# Tuning a nanobody against mitochondrial ribosomal protein S6

The target is mitochondrial ribosomal protein S6 from the alga Polytomella. The site consists of one face of a helix and the strands beside it.

Target sequence: MPLYELLCLVKPLAKPEVATLMKGVGQRVLSKGGFITEVQSYGEQQLAYDIRRPFERYPSAHIFKMEFAAPTDSVAPLINDFKINEKFLRWVILKRPTYKRTIEELMEEVKAQENEEAKATQSA

Starting nanobody (VHH) sequence: QVQLVESGGGLVQSGDSLRLSCTASGRISGFFSIGWYRQAPGKRRELVADIWIGNVLIYADSVKGRFTISRDNTKDTVYLQMNSLKPEDTAVYYCNAVHRRYGEEYWGKGTQVTVSS

Predicted structure:
């Protein structure tokens, strides 16, 4: 069973609401036969660049990291859960290599995914 | 199979304090989460306080500043210190845990807390 690193950026909601969302993420991983090895909350953090929506800007977000093992086919349903819930601003799920990524490295992966999606949209 | 046993409930007056205990029959270090929910008559069960792996602490807005959750891994016990109790805190308080492997969920039978005016 592969190991994954998840970073979630959540709207700057009240802590209990953010916690409910992230507990739901953890329970989803577990329901797919996974197990959770670590959770880290970084609290509300100012972002280097605002996350933009059509009528909103988010200069900050609640940042959570979660490490877990799960079947490979469980990742796509989890990504869909993030896509349909507007409270999740950004996320990245990466298979863990032989070393753990830092929070800064995970944030760079979020930006890289955003850039790749922008390129794909321009090419289509 | 893990059992959760709550204790410390009772009848108190408004402004009083209580401390709830939840003792697990297994190691609480194996849980993804362990904490407290409550349910008043005719209402949905709601989260009160929770401790996650990595010592992430979560409180409902209605209890923030008044309630404190803590744990003692050597006794496999989680505590809820409830200060400045209000009649609105009257409910059955349930201990809940989710194991970090396979997502096994455990509930205690609950302990009644009643706060009179």
């Amino acid at each position: 069973m592969p190991l994954y690193e998840l970073l979630c950026l959540v709207k700057p909601l009240a802590k209990p609401e953010v916690a409910t969302l992230m507990k739901g993420v953890g329970q989803r991983v577990l329901s797919k036969g996974g197990f959770i090895t670590e959770v880290q909350s970084y609290g509300e953090q100012q972002l280097a660049y605002d996350i933009r929506r059509p009528f909103e800007r988010y200069p900050s977000a609640h940042i959570f990291k979660m490490e877990f093992a799960a079947p490979t086919d469980s990742v796509a349903p989890l990504i869909n859960d993030f896509k349909i819930n507007e409270k999740f601003l950004r996320w990245v799920i990466l298979k863990r290599p032989t070393y753990k990524r830092t929070i800064e490295e995970l944030m760079e992966e979020v930006k890289a995914q955003e850039n790749e999606e922008a390129k794909a949209t321009q090419s289509a | 199979q893990v059992q959760l046993v709550e204790s410390g409930g009772g009848l108190v007056q408004s402004g009083d304090s209580l401390r709830l205990s939840c003792t697990a029959s297994g190691r609480i270090s194996g849980f993804f989460s362990i904490g407290w929910y409550r349910q008043a008559p005719g209402k949905r069960r709601e989260l009160v306080a929770d401790i996650w792996i990595g010592n992430v602490l979560i409180y409902a807005d209605s209890v923030k500043g008044r309630f404190t959750i803590s744990r003692d891994n050597t006794k496999d016990t989680v505590y809820l210190q409830m200060n400045s109790l209000k009649p609105e805190d009257t409910a059955v308080y349930y201990c809940n845990a989710v194991h970090r492997r396979y997502g096994e969920e455990y509930w205690g039978k609950g302990t009644q807390v009643t706060v009179s005016s």

Numbering runs sequentially along each chain and follows no antibody scheme. All structures and outcomes here are computed, and none has been confirmed by experiment. Each variant makes swaps in the current lead, the best binder so far, which at first is the starting design.

## 1. p.Phe32Val/p.Trp52Leu

The binder's Phe32, in CDR1, rests against target Lys23, Gly26, Leu30, Ile36 and Val39. Its Trp52, in CDR2, covers target Ala19, Met22, Lys23, Val39 and Phe64. Is the p.Phe32Val/p.Trp52Leu variant predicted to be a stronger binder?

Result: No, it is predicted to be weaker. No reliable bound pose emerges. Shrinking both aromatic side chains probably leaves hydrophobic surface uncovered, though their effects cannot be separated.

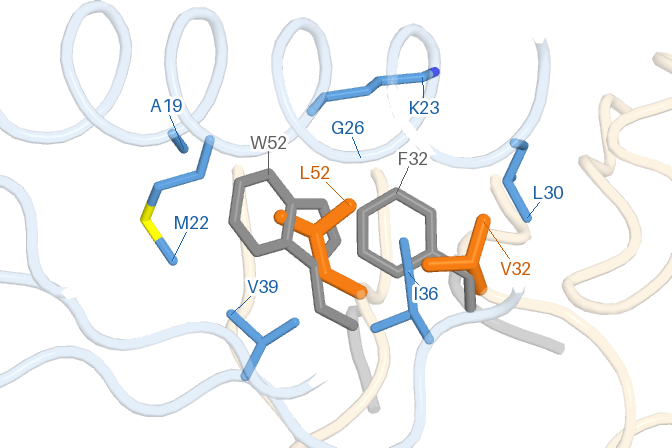
The p.Phe32Val/p.Trp52Leu swaps, with old side chains gray, new ones orange, and target residues including Met22, Lys23, Leu30 and Val39 blue. Dashes in these pictures mark polar contacts in a single prediction; the text follows the consensus of the predictions, so the two can differ.

## 2. p.Ile58Asn/p.Glu105Leu

Ile58 in CDR2 leans on target Ala19, while Glu105 in CDR3 grazes target Gln27. After p.Ile58Asn/p.Glu105Leu, does predicted binding go down?

Result: Yes, it goes down. The variant's placement is uncertain. A polar asparagine may suit alanine's methyl group poorly, but losing the glutamate could also matter.

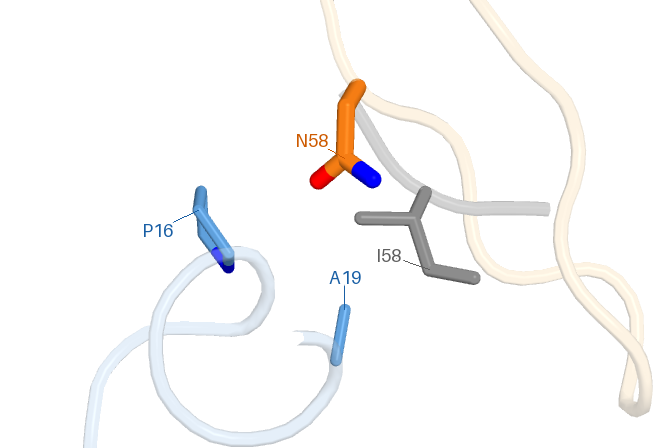
The p.Ile58Asn swap beside target Pro16 and Ala19.

## 3. p.Ile53Phe/p.Arg101Tyr

On the strands, target Val39 meets Ile53 of CDR2, and target Phe35 meets Arg101 of CDR3. Is p.Ile53Phe/p.Arg101Tyr a help, a hindrance or neither for modelled binding?

Result: A hindrance. There is no dependable pose from which to read new contacts. One possibility is that a rigid ring fits poorly at one or both positions.

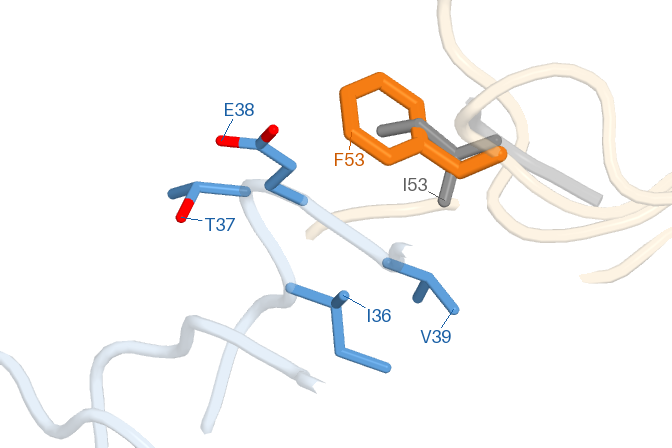
The p.Ile53Phe swap laid onto the earlier design's pose, with target Ile36 through Val39.

## 4. p.Val98Tyr/p.Gly103Asp

In CDR3, Val98 brushes target Gln27 and Leu30, and Gly103 just reaches the same leucine. Does p.Val98Tyr/p.Gly103Asp improve predicted binding?

Result: No, the variant is predicted to bind worse. It finds no convincing position on the target. Both swaps add bulk near the helix, so crowding is a plausible cause.

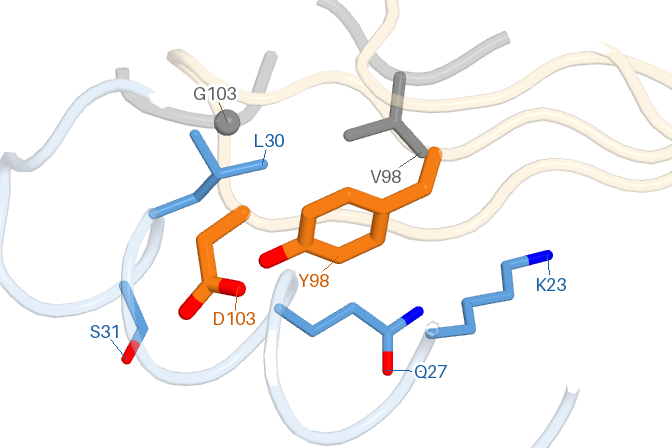
The p.Val98Tyr/p.Gly103Asp swaps with target Lys23, Gln27, Leu30 and Ser31.

## 5. p.Phe32Trp/p.Trp52Asp

The binder's Phe32 and Trp52 both span helix and strand, sharing target Lys23 and Val39. How does p.Phe32Trp/p.Trp52Asp fare against the current lead in the prediction?

Result: It fares worse. Its binding geometry is unresolved. Aspartate would bring a charge onto a largely nonpolar patch, and tryptophan may be too large at position 32; either could be responsible.

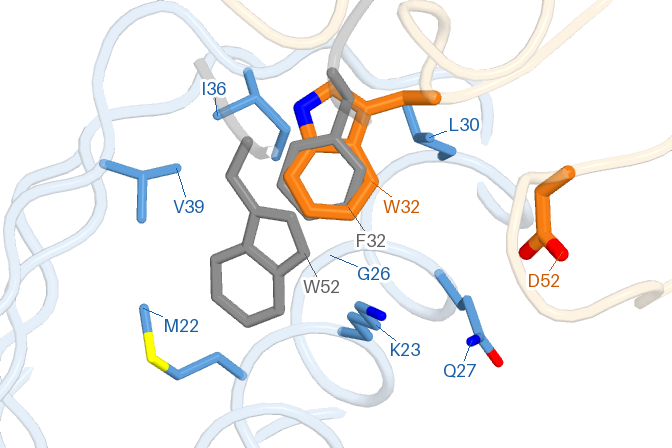
The p.Phe32Trp/p.Trp52Asp swaps near target Met22, Lys23, Leu30, Ile36 and Val39.

## 6. p.Val98Ser/p.Tyr102Asn

In CDR3, Val98 lightly contacts target Gln27 and Leu30, while the backbone of Tyr102 hydrogen-bonds to that of target Gly34. Would p.Val98Ser/p.Tyr102Asn be a step backward?

Result: Yes, predicted binding worsens. The complex is too uncertain to interpret. Asparagine could in principle keep a backbone bond, so lost nonpolar surface or an altered loop shape may be at work.

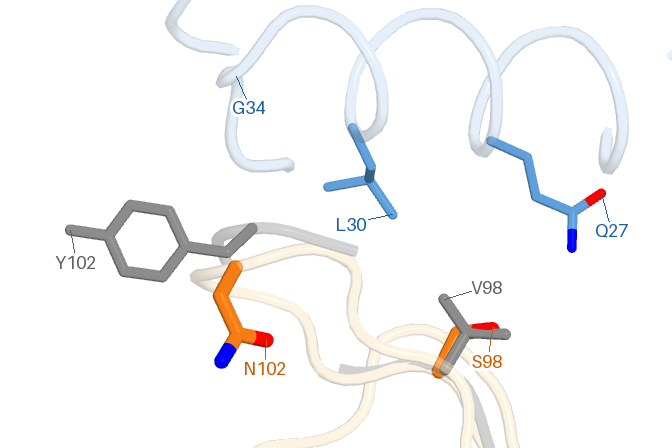
The p.Val98Ser/p.Tyr102Asn swaps laid onto the earlier design's pose, with target Gln27, Leu30 and Gly34.

## 7. p.Gly54Glu/p.Asn96His

Gly54 in CDR2 skims target Val39, and Asn96 in CDR3 has only marginal contact with target Lys23. Is p.Gly54Glu/p.Asn96His expected to give a stronger binder?

Result: No, a weaker one is expected. No trustworthy pose appears. Glutamate may strain a turn that suits glycine, or histidine may crowd the target lysine.

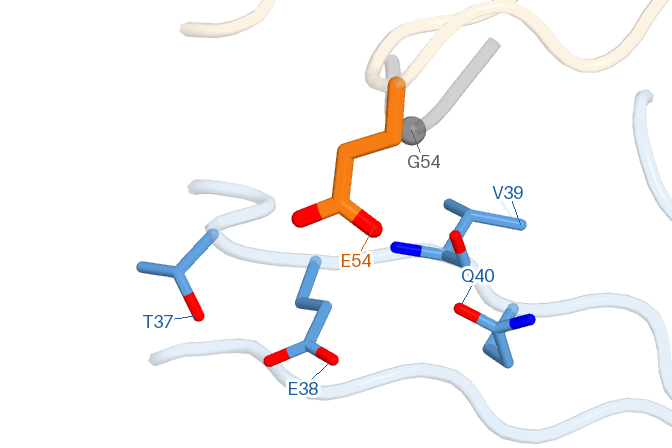
The p.Gly54Glu swap alongside target Thr37 through Gln40.

## 8. p.Asp50Pro/p.Glu105Pro

Asp50 in CDR2 forms a salt bridge with target Lys23, and Glu105 in CDR3 just reaches target Gln27. Does computed binding fall after p.Asp50Pro/p.Glu105Pro?

Result: Yes, it falls. The binder cannot be placed with confidence. Proline cannot form the salt bridge, and it also restricts the backbone and removes an amide hydrogen, which could distort either position.

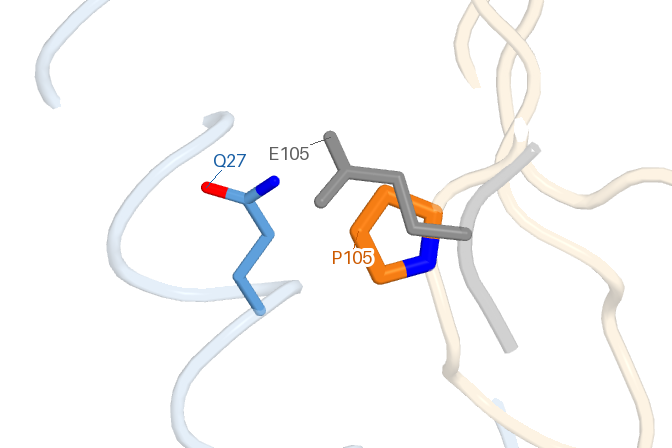
The p.Glu105Pro swap laid onto the earlier design's pose, with target Gln27.

## 9. p.Phe32Asp/p.Glu105Tyr

The binder's Phe32 nestles among target Lys23, Gly26, Leu30, Ile36 and Val39, whereas its Glu105 hardly meets target Gln27. What is your verdict on p.Phe32Asp/p.Glu105Tyr: help, hindrance or neither?

Result: A hindrance to predicted binding, so the starting design remains the current lead. No clear pose is found. A carboxylate probably substitutes poorly for a ring among hydrophobic neighbours, although the tyrosine may contribute.

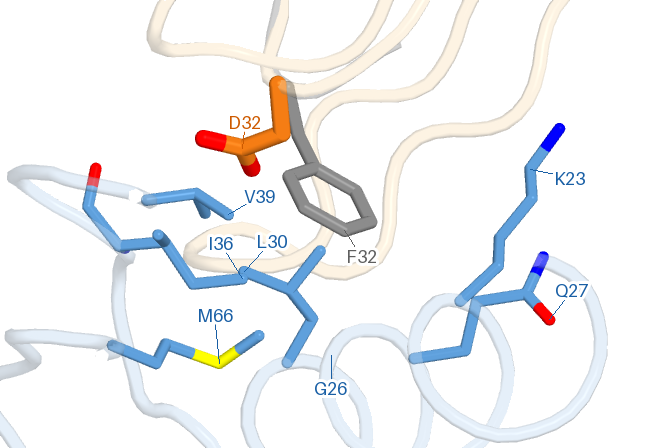
The p.Phe32Asp swap laid onto the earlier design's pose, near target Gly26, Leu30, Ile36, Val39 and Met66.

## 10. p.Val98Ile/p.Tyr102His

The binder's Val98 sits at the fringe of target Gln27 and Leu30, and its Tyr102 shares a backbone hydrogen bond with target Gly34. Does p.Val98Ile/p.Tyr102His make modelled binding better?

Result: Yes, modelled binding goes up, and this variant becomes the current lead. Ile98 settles against target Lys23 and Gln27. His102 gives up the backbone bond and only grazes target Leu30, while binder Ser33 loses its hydrogen bond to target Lys23. Isoleucine's extra carbon may fill a gap well enough to outweigh those losses, but neither swap is tested alone.

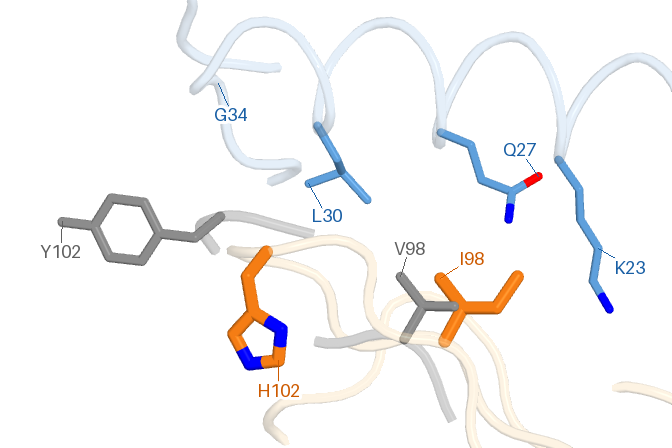
The p.Val98Ile/p.Tyr102His swaps with target Lys23, Gln27, Leu30 and Gly34.

## 11. p.Val56Thr/p.Arg100Leu

In the current lead, Val56 of CDR2 lies along target Val39, Gln40 and Ser41. Arg100 of CDR3 makes a backbone-to-backbone hydrogen bond with target Ile36. How does p.Val56Thr/p.Arg100Leu fare by comparison?

Result: It fares better in the prediction, and both swaps carry forward. Thr56 hydrogen-bonds to the backbone of target Val39. Leu100 loses the backbone bond and brushes target Leu30, Phe35 and Ile36.

Elsewhere, binder Phe32 trades target Met66 for Leu30, and binder Arg101 stops resting on target Phe35. Target Lys23 gains packing from binder Asp50 and a hydrogen bond from binder Asn96. Threonine offers a hydroxyl in a valine-like shape, which plausibly suits an exposed strand backbone, though the gain belongs to the pair.

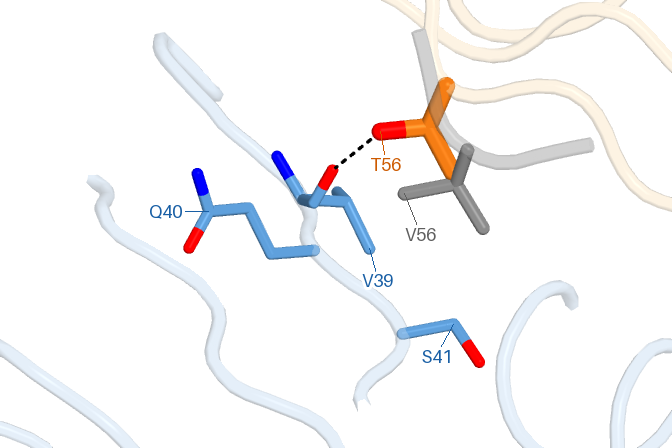
The p.Val56Thr swap beside target Val39, Gln40 and Ser41.

## 12. p.Glu104Gly

Glu104 in CDR3 has no lasting contact with the target. Would p.Glu104Gly be a step backward?

Result: Yes, predicted binding worsens greatly, and the glutamate stays. The variant has no reliable pose, and direct contacts do not explain the drop. Glycine might loosen the loop that positions other binder residues.

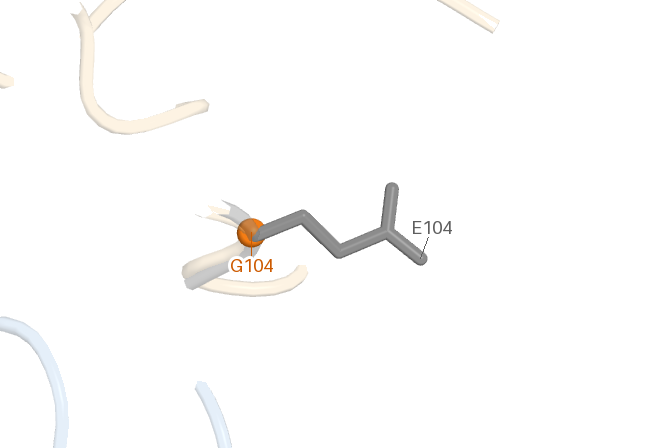
The p.Glu104Gly swap, with no target residue near enough to draw.

## 13. p.Ile53Val/p.Asn96Asp

The binder's Ile53 now presses on target Ile36 and Glu38, and its Asn96 hydrogen-bonds to target Lys23. Is p.Ile53Val/p.Asn96Asp predicted to give a stronger binder?

Result: No, it is predicted to bind about as well, and the current lead is unchanged. Val53 contacts target Thr37 and Glu38 and forms a backbone hydrogen bond with Val39. Asp96 makes a salt bridge to target Lys23, while binder Asp50 loses its packing there. The gains and losses may cancel, with both aspartates sharing one lysine.

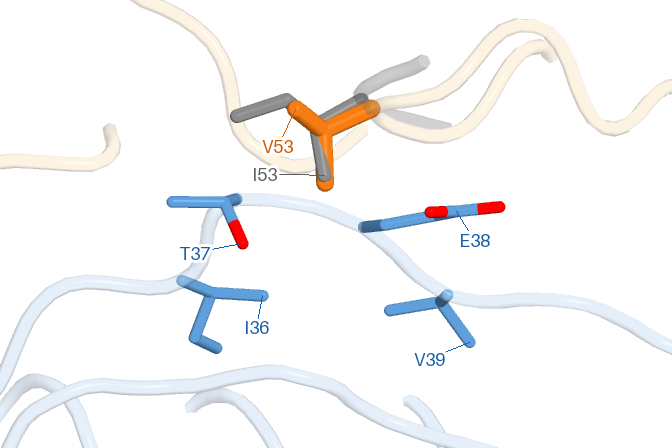
The p.Ile53Val swap alongside target Ile36 through Val39.

## 14. p.Trp52Phe

Trp52 in CDR2 spreads its double ring over target Ala19, Met22, Lys23, Val39 and Phe64. After p.Trp52Phe, does predicted binding go down?

Result: No, it rises sharply instead, making this variant the current lead. Phe52 keeps those contacts except target Phe64. Binder Phe32 regains target Met66, and binder Ile53 and Thr56 gain hydrogen bonds to the backbones of target Val39 and Ser41, respectively. Target Lys23 loses its packing with binder Asp50 and its hydrogen bond to binder Asn96.

This swap stands alone, so it earns the credit. The smaller ring probably preserves hydrophobic cover while letting CDR2 fit more closely along the strand.

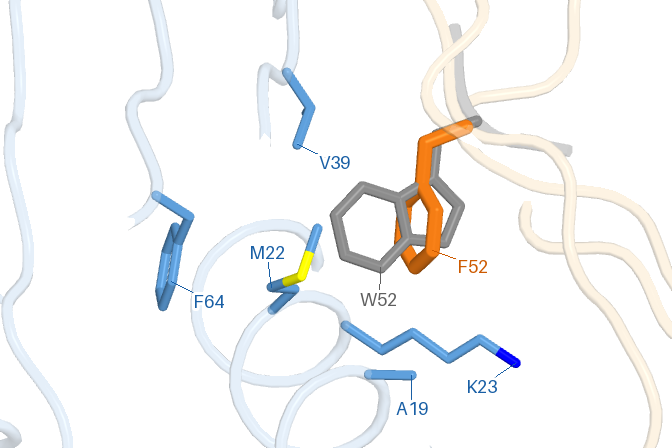
The p.Trp52Phe swap among target Ala19, Met22, Lys23, Val39 and Phe64.

## 15. p.Ile98Arg

Ile98 in CDR3 sits against target Lys23 and Gln27. Is p.Ile98Arg a help, a hindrance or neither for computed binding?

Result: A large hindrance, and the swap is dropped. The binder adopts a different pose, where Arg98 contacts target Glu5 and forms a salt bridge with it, but lies near the like-charged target Arg96. A long, positive side chain presumably fits badly beside target Lys23 at the original site.

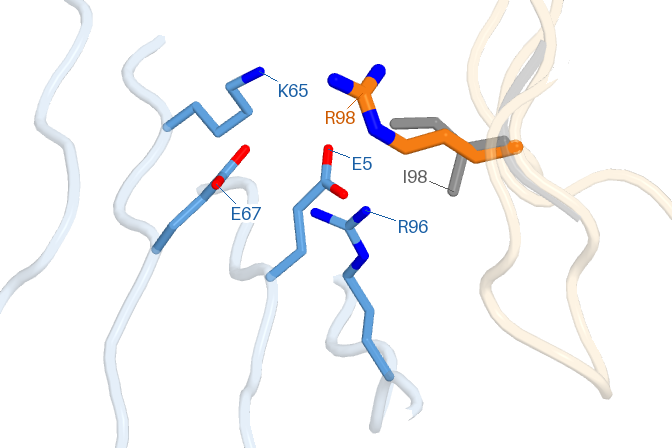
The p.Ile98Arg swap, with the earlier binder laid onto the variant's pose, near target Glu5, Lys65, Glu67 and Arg96.

## 16. p.Gly103Leu

Gly103 in CDR3 now hydrogen-bonds through its backbone to target Gln27. Does p.Gly103Leu improve predicted binding?

Result: No, it is predicted to bind far worse, so glycine stays. Leu103 rests on target Gln27 and Ser31 without that bond. Binder Phe32 shifts from target Leu30 to Lys23, binder Ile53 moves from target Ile36 and Thr37 to Val39, and binder Leu100 gains a backbone bond with target Ile36. A side chain here may prevent the loop's close approach and disturb the wider interface, which would also fit the variant containing p.Gly103Asp.

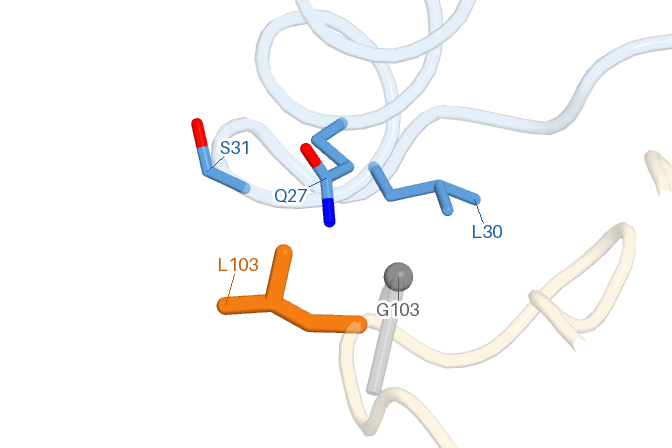
The p.Gly103Leu swap beside target Gln27, Leu30 and Ser31.

## What this target wants from a binder

The best design is variant 14, which carries p.Trp52Phe/p.Val56Thr/p.Val98Ile/p.Arg100Leu/p.Tyr102His. Its interface is confidently modelled, and it is predicted to bind far better than the start.

Final sequence: QVQLVESGGGLVQSGDSLRLSCTASGRISGFFSIGWYRQAPGKRRELVADIFIGNTLIYADSVKGRFTISRDNTKDTVYLQMNSLKPEDTAVYYCNAIHLRHGEEYWGKGTQVTVSS

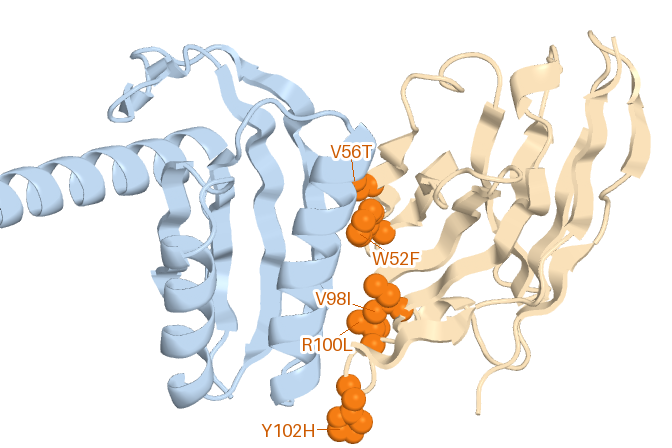
The whole final complex, with the target pale blue, the binder pale orange, and side chains that differ from the start as orange spheres.

The predictions favor phenylalanines at binder positions 32 and 52, covering the hydrophobic surface around target Met22, Leu30, Ile36 and Val39. The evidence is clearest at 52, since position 32 changes only in pairs. Along the strand, they favor a branched aliphatic residue at binder position 53 and, in a paired swap, threonine at 56, both hydrogen-bonding to the target backbone.

On the helix, the favored design meets target Lys23 with a salt bridge from binder Asp50, a hydrogen bond from framework Tyr37 and nonpolar contact from binder Ile98. In CDR3, Leu100 rests on target Leu30, and Gly103 offers its backbone to target Gln27.

The predictions argue most clearly against arginine at binder position 98, leucine at 103 and glycine at 104, even though Glu104 makes no steady contact. With less certainty, they also discourage replacing the central rings with aliphatic or acidic side chains, or placing prolines at binder positions 50 and 105.